# Reading a Ferredoxin Surface, One Swap at a Time

M67 is a methionine on a strand of the target, a greasy side chain in a neighborhood full of acids. Around it lie the target's P64 and L65, the aromatic Y49 and Y55, and the acidic D13, D14, E16, D53 and E62. A binder for this site has to satisfy both characters, oily and negatively charged.

The target is the ferredoxin subunit of phenylpropionate dioxygenase, a bacterial protein that passes electrons to its partner enzyme through an iron-sulfur cluster.

Target sequence: MTWIRACEIDAVDDGEATVLQRSPEPPVAVFNVGGEFFATDDTCTHDNYSLADGYIDDEVVECPLHMAKFCIRTGKVLSPPATRGLTSYPVKVEDGAVYVDV

The binder is a 65-residue minibinder.

Starting sequence: SRRAAALEILREVVAEHDEELRNPRGGAIRRVRRISVDRARREAGVSAKEAGRMFWEEYKAVYVQ

The two are predicted to dock like this:
């Protein structure tokens, strides 16, 4: 378990997301929902695309390619065409920054 | 109305970034969305949430399907 600093809390506004790049591991999307931060895999499980670019409404993100929906809080898949969920990662806010437990 | 003004702004921004949105990479969609929302809030007085929803509707209407 390793906490990685993902961003400043002020870098991501409510209803927005950013990407924590990792190597060699896949990127992690970090979402701000109502001032609370969540982290999931950034790659849509249907068609490899960044979910940080998706539409965020409440705790749901919609992939911009084929409109697959995922729960931001849990990573669960909510609609086709995706059939697999995302890994969800614990987050914490400390000293004005968002950390993700990868 | 504020909504009509916001829609006009969103369509203008989308048109200005047309090539980027047709072949989006490197966070282009969320960057253009932020530009659109910031302008709609400032110039038309709509909320960030409403502008964001309007941007997504416009994006889908033009580039998806």
């Amino acid at each position: 378990m390793t906490w990685i600093r993902a961003c400043e809390i002020d870098a991501v506004d409510d209803g927005e997301a950013t990407v924590l790049q990792r190597s060699p591991e896949p990127p992690v999307a970090v979402f701000n929902v109502g001032g609370e931060f969540f982290a999931t895999d950034d790659t849509c499980t249907h068609d490899n695309y960044s979910l940080a670019d998706g539409y965020i409404d409440d705790e749901v993100v919609e992939c911009p390619l084929h409109m697959a929906k995922f729960c931001i809080r849990t990573g669960k898949v909510l609609s086709p065409p995706a059939t697999r969920g995302l890994t969800s990662y614990p987050v914490k806010v400390e000293d004005g920054a968002v950390y993700v437990d990868v | 109305s504020r909504r009509a003004a916001a829609l006009e702004i969103l369509r203008e921004v989308v048109a200005e970034h047309d090539e980027e949105l047709r072949n989006p990479r490197g966070g282009a969609i969320r960057r253009v969305r932020r530009i659109s929302v910031d302008r709609a809030r400032r110039e038309a007085g709509v909320s960030a949430k409403e502008a964001g929803r309007m941007f997504w509707e416009e994006y889908k209407a033009v580039y998806v399907q």

Its second helix carries I29, R30 and R34. I29 lies against the target's Y49, D53 and P64; R30 pairs with D53, and R34 with D13 and E16. The third helix brings W56, which covers G54, Y55, P64 and M67, and K60, which pairs with E62 and rests on M67. In the loops, P24 meets Y49 and V64 meets M67.

Both the structures and the verdicts on binding are computed, taken from a prediction model's own assessment of each interface, and none has been measured. Each variant is compared with the baseline, the best design so far, and its swaps are kept only if it ranks better.

## 1. R to Y at position 30

This variant ranks worse than the baseline, which stays as it is. In the baseline, R30 on helix 2 lies against the target's A52 and D53 and forms a salt bridge with D53. With Y30 the model finds no placement it trusts. A likely reason is that tyrosine has no positive charge to offer D53.

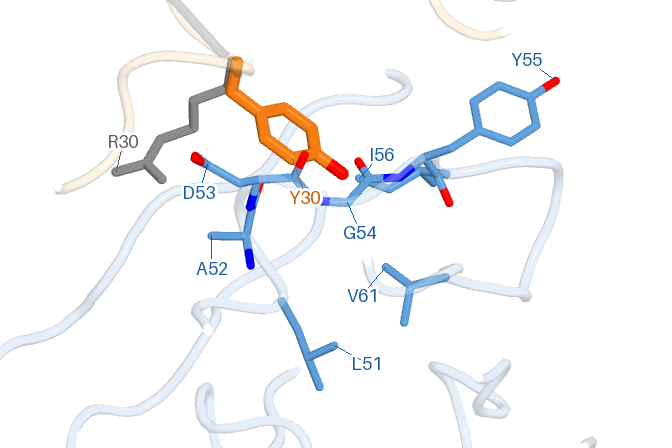
R to Y at position 30, laid onto the earlier design's pose, with the old side chain in gray, the new one in orange and target residues including A52 and D53 in blue. Each close-up shows one of several predicted models, with close polar atoms joined by dashes; the description keeps to bonds found in a majority of the models.

## 2. V to L at position 64

The variant ranks about level with the baseline, so V64 stays. This residue sits in the loop near the binder's C-terminus, against the target's M67. L64 makes the same contact, perhaps because one greasy side chain readily replaces another beside methionine.

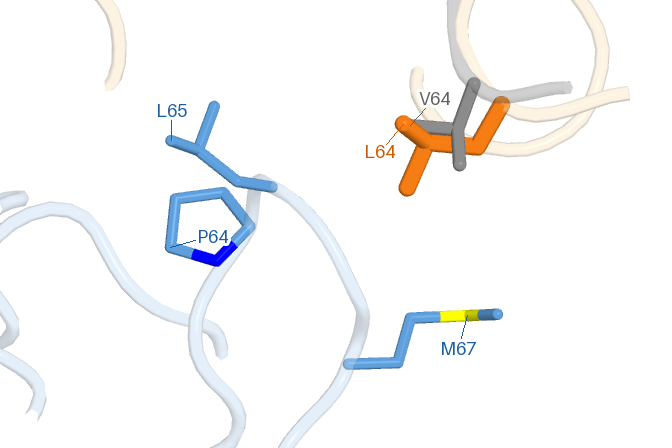
V to L at position 64, beside the target's P64, L65 and M67.

## 3. W to S at position 56

Here the swap is predicted to impair binding, and the baseline is unchanged. W56, on helix 3, spans the target's G54, Y55, P64 and M67. S56 leaves the model without a dependable pose. Serine is probably too small and too polar to cover that surface.

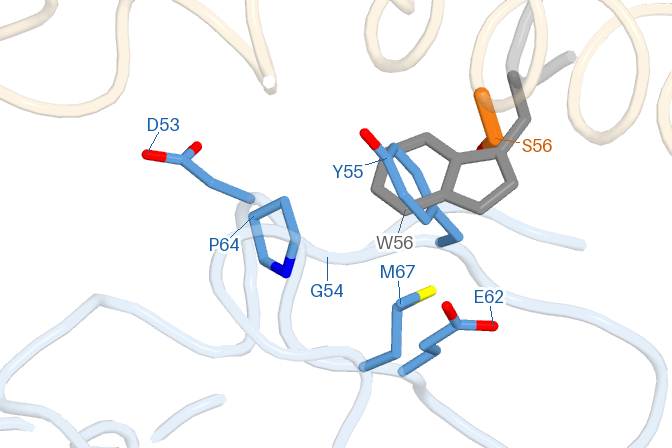
W to S at position 56, with the target's G54, Y55, P64 and M67 among the residues drawn.

## 4. I to L at position 29

Little changes: the variant ranks about the same, and I29 is kept. On helix 2, both I29 and L29 rest on the target's Y49, D53 and P64. Two hydrogen bonds appear nearby, from R30's backbone to D53 and from R33's side chain to the backbone of G54, without lifting the ranking. The two side chains are alike in size and greasiness, which probably explains the tie.

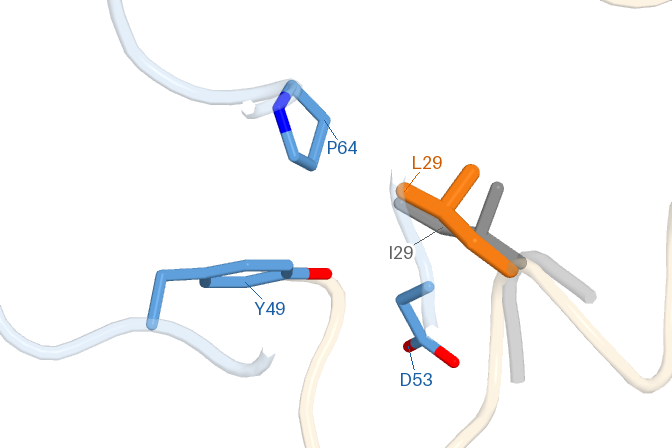
I to L at position 29, facing the target's Y49, D53 and P64.

## 5. E to A at position 8, S to T at position 36, Y to W at position 59

Together these swaps are predicted to bind far better, and all three enter the baseline. Positions 8 and 36, on helices 1 and 2, have no steady contact with the target before or after. On helix 3, Y59 only grazes the target's P64, whereas W59 lies against it and hydrogen-bonds to its backbone.

Elsewhere, R33 gains a hydrogen bond to the backbone of G54 and W56 gains one to E62, while K60 loses its salt bridge with E62. Tryptophan's larger aromatic surface may help at P64, but the three swaps were not separated, so none can claim the gain.

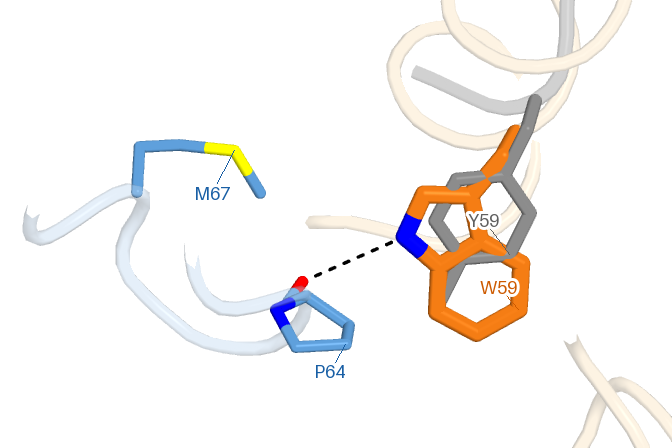
Y to W at position 59, next to the target's P64 and M67.

## 6. R to M at position 33

This variant ranks far worse, and R33 remains. In the baseline, R33 on helix 2 forms a salt bridge with the target's E16 and a hydrogen bond to the backbone of G54. No reliable pose emerges for M33. Methionine is long but uncharged, so the pairing with E16 is presumably what it cannot replace.

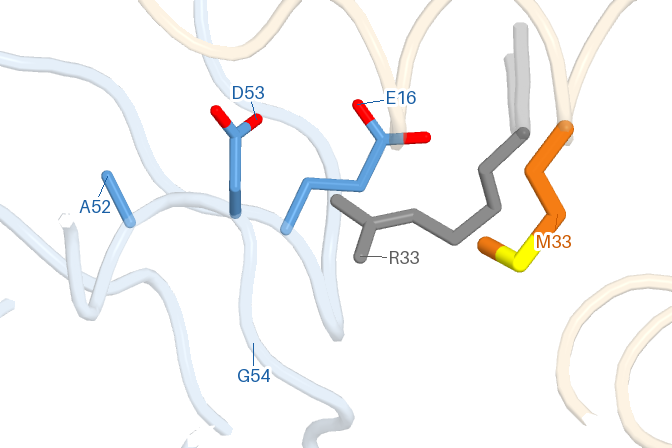
R to M at position 33, near the target's E16, D53 and G54.

## 7. R to F at position 33

The same position now receives an aromatic side chain, and the variant is predicted to bind far worse; the baseline holds. R33's links to the target's E16 and G54 are again at stake, and F33 cannot be placed with confidence. Like methionine, phenylalanine brings bulk without charge, which fits the idea that E16 calls for a positive partner.

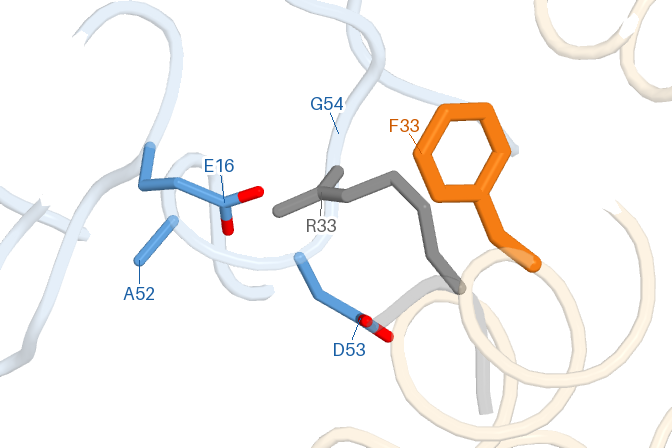
R to F at position 33, near the target's E16, D53 and G54.

## 8. R to V at position 53

The swap is predicted to impair binding severely, so R53 stays. That is surprising from the contacts alone: R53, on helix 3, only brushes the target's Y55. The model gives no trustworthy pose for V53, and nothing in the listed contacts accounts for so large a drop.

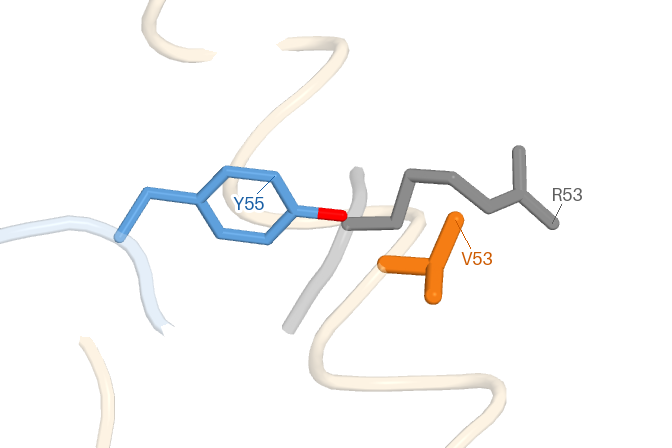
R to V at position 53, close to the target's Y55.

## 9. V to A at position 64

This variant ranks better, and A64 joins the baseline. The loop residue V64 rests on the target's M67, while the smaller A64 makes only light contact with P64 and M67. The contact has thinned although the ranking has risen, so the contacts do not explain the gain.

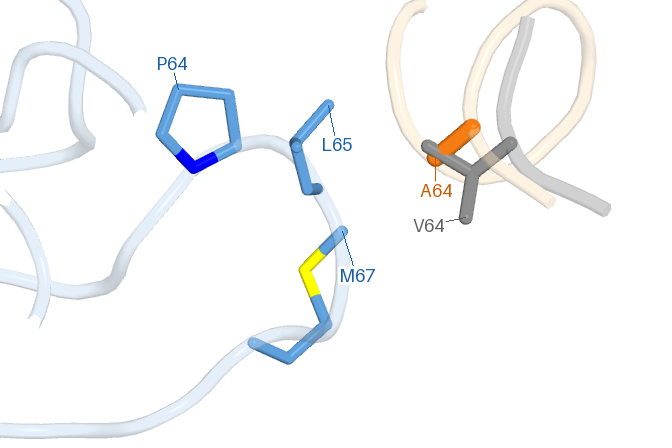
V to A at position 64, beside the target's P64, L65 and M67.

## 10. K to I at position 60

The variant is predicted to bind far worse, and K60 is retained. On helix 3, K60 lies along the target's M67, with E62 nearby. I60 has no settled pose. Isoleucine could suit methionine, so the loss may reflect the missing positive charge in an acidic neighborhood.

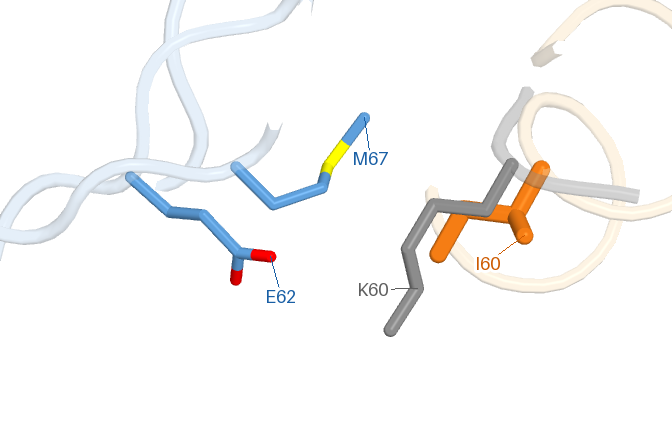
K to I at position 60, laid onto the earlier design's pose, with the target's E62 and M67.

## 11. R to F at position 25

With this swap the variant ranks far worse; the baseline does not move. R25, in the loop before helix 2, makes only slight contact with the target's Y49. F25 yields no pose worth reading, and so faint a starting contact offers no explanation for the size of the fall.

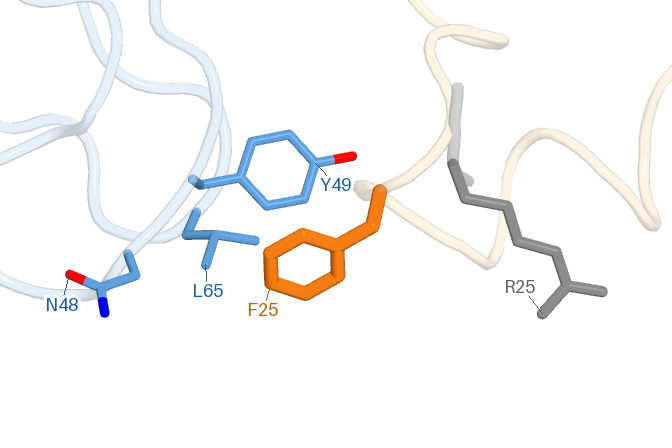
R to F at position 25, laid onto the earlier design's pose, with the target's N48, Y49 and L65.

## 12. K to E at position 60

Reversing the charge at position 60 is predicted to impair binding greatly, and K60 stays. The baseline lysine rests on the target's M67; the model cannot confidently place E60. A negative side chain close to the target's E62 would be expected to meet repulsion, in keeping with the result for isoleucine.

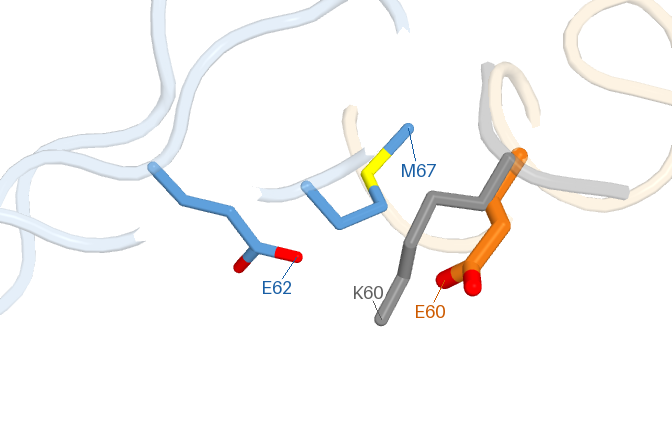
K to E at position 60, laid onto the earlier design's pose, with the target's E62 and M67.

## 13. R to K at position 30

Although the charge is kept, this variant ranks far worse, and R30 remains. R30 now contacts the target's A52 and D53, with a salt bridge to D53 and a hydrogen bond from its own backbone to the same residue. K30 gets no confident placement. Charge alone seems insufficient here; arginine's broader head, with more hydrogen-bonding capacity, may matter too.

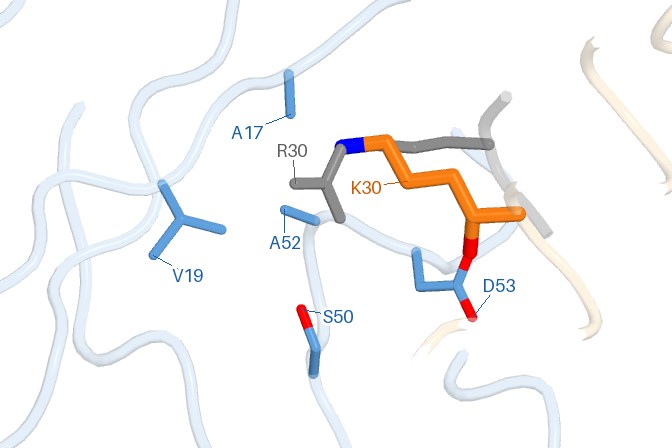
R to K at position 30, with the target's A52 and D53 among the residues drawn.

## 14. G to R at position 52

The variant is predicted to bind far better, and R52 enters the baseline. On helix 3, G52 hardly meets the target's Y55. R52 instead lies against G15, and its side chain hydrogen-bonds to the backbone of D14. R33 also gains a hydrogen bond to the backbone of D53, and A64 now rests on M67. A long, positive side chain plausibly suits this acidic stretch, where glycine has no side chain to offer.

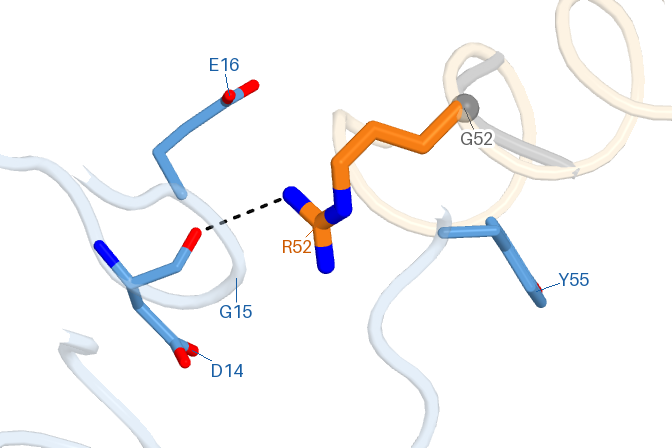
G to R at position 52, near the target's D14, G15, E16 and Y55.

## 15. A to G at position 28, R to A at position 30, W to Y at position 56

This trio ranks far worse, leaving the baseline intact. G28 loses a faint contact with the target's D53. A30 still touches D53 but has neither the salt bridge nor the backbone hydrogen bond. Y56 keeps G54 and Y55, giving up E62, C63 and P64.

I29 also loses Y49, and R33 and W59 each lose a hydrogen bond. New contacts from P24 to L65, and from R25 to D47 and N48, do not compensate. The smaller side chains at 30 and 56 may both contribute, but the shares cannot be divided.

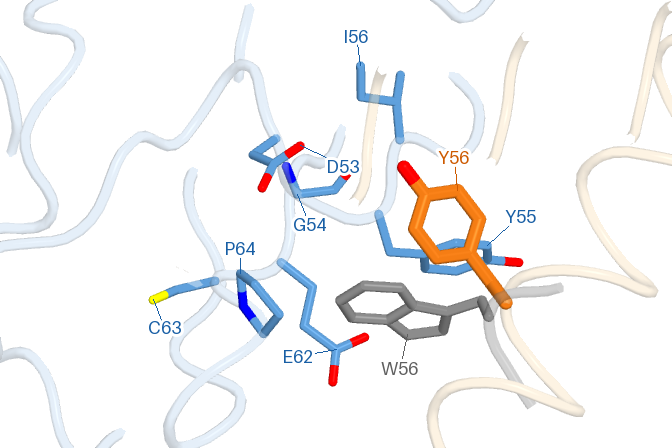
W to Y at position 56, with the target's G54, Y55, E62, C63 and P64 among the residues drawn.

## 16. P to E at position 24

The swap is predicted to impair binding strongly, and P24 is kept. In the loop before helix 2, P24 makes a backbone hydrogen bond to the target's Y49. E24 loses it and merely grazes that tyrosine. G27 gains a backbone hydrogen bond to D53 and W56 reaches M67, while A64 lets go of M67. The lost bond to Y49 may be part of the cost.

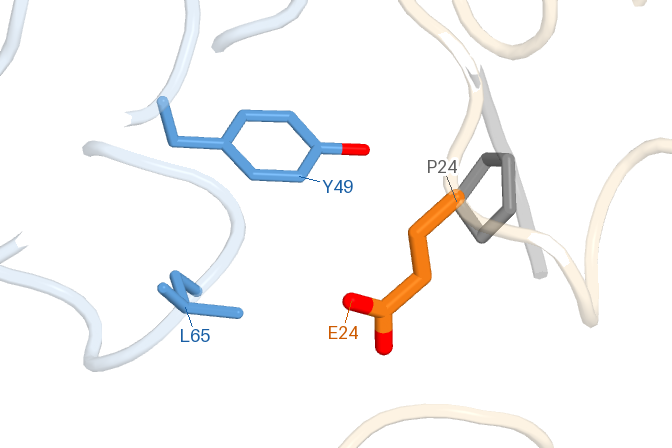
P to E at position 24, near the target's Y49 and L65.

## 17. P to K at position 24, R to K at position 30, R to N at position 33

This variant ranks far worse, and none of its swaps is carried forward. K24 keeps the backbone hydrogen bond to the target's Y49 and adds contact with L65. K30 still touches D53 and bonds to the backbone of A17, but loses the salt bridge with D53. N33 has no steady contact.

R34 picks up a salt bridge with E16, and A64 loses M67. The shorter, uncharged asparagine probably cannot replace R33, though the combined result does not isolate its effect.

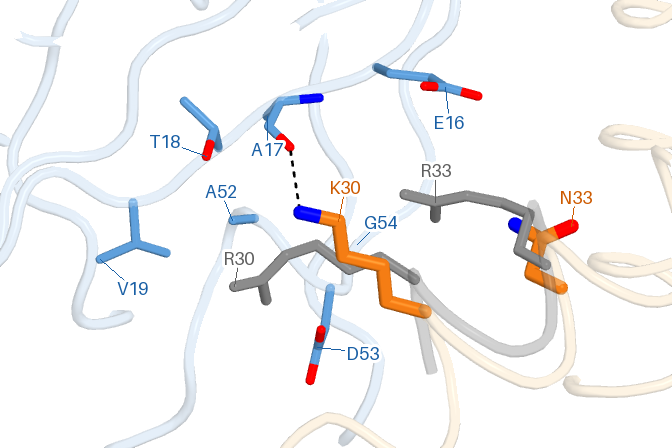
R to K at position 30 and R to N at position 33, with the target's E16, A17, D53 and G54 among the residues drawn.

## 18. G to H at position 27, I to R at position 29, W to L at position 59

The combination is predicted to bind far worse, so the baseline stands. G27 only skims the target's D53, I29 rests on Y49, D53 and P64, and W59 holds P64 by packing and a hydrogen bond to its backbone. None of the replacements has a dependable pose. Putting a charge where I29 meets a partly greasy surface may hurt, but the three effects remain entangled.

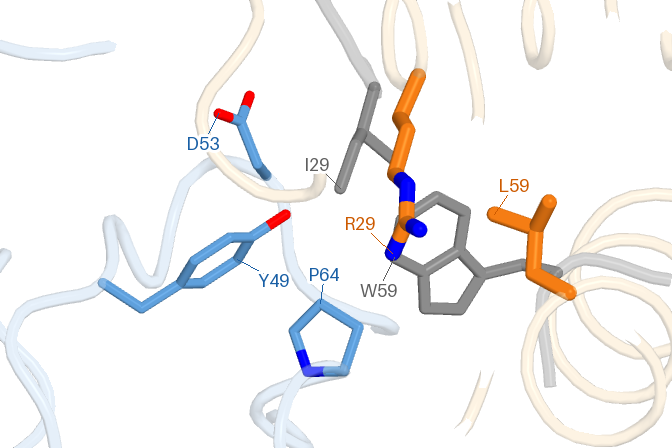
I to R at position 29 and W to L at position 59, near the target's Y49, D53 and P64.

## The best design

The best design is the variant from section 14. It differs from the start by E8A, S36T, G52R, Y59W and V64A, is predicted to bind far better, and has a confidently modeled interface.

Final sequence: SRRAAALAILREVVAEHDEELRNPRGGAIRRVRRITVDRARREAGVSAKEARRMFWEEWKAVYAQ

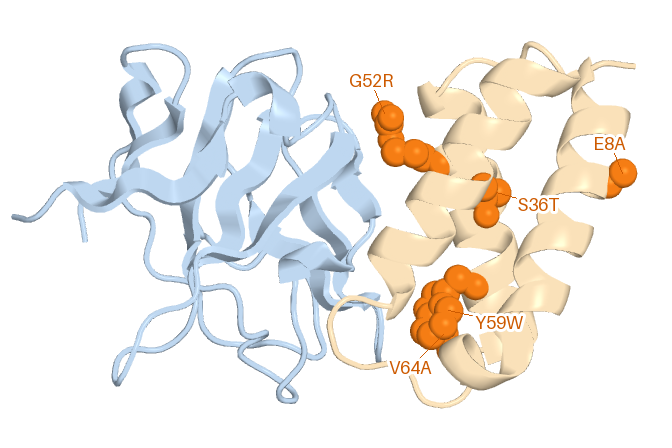
The whole final complex, with the target in pale blue, the binder in pale orange and the side chains that differ from the start as orange spheres.

## What this target wants from a binder

The predictions favor positive side chains facing the target's acids. Arginine is preferred at 30, beside D53, where even lysine falls short, and at 33, where it reaches E16 and the backbone of D53 and G54. Arginine at 52 adds a hold on D14 and G15. Lysine suits 60, near M67 and E62; neither a greasy nor an acidic replacement does. R34 pairs with D13, but was never varied.

Between these charges, the predictions favor broad or greasy side chains. Tryptophan at 56 covers G54 through P64, and serine there is a poor substitute. Tryptophan at 59 looks favorable against P64, though it was only ever changed alongside other residues. Isoleucine and leucine serve equally at 29. At 64, alanine ranks above valine, and leucine only matches valine, so filling more space over M67 is not a dependable route to improvement.

Proline at 24 is worth keeping over glutamate; lysine there was tried only in company. The arginines at 25 and 53 also deserve caution: replacing either with an uncharged side chain is predicted to be costly, for reasons their slight contacts do not reveal. Above all, the predictions advise against removing positive charge from the positions that face this target's acids.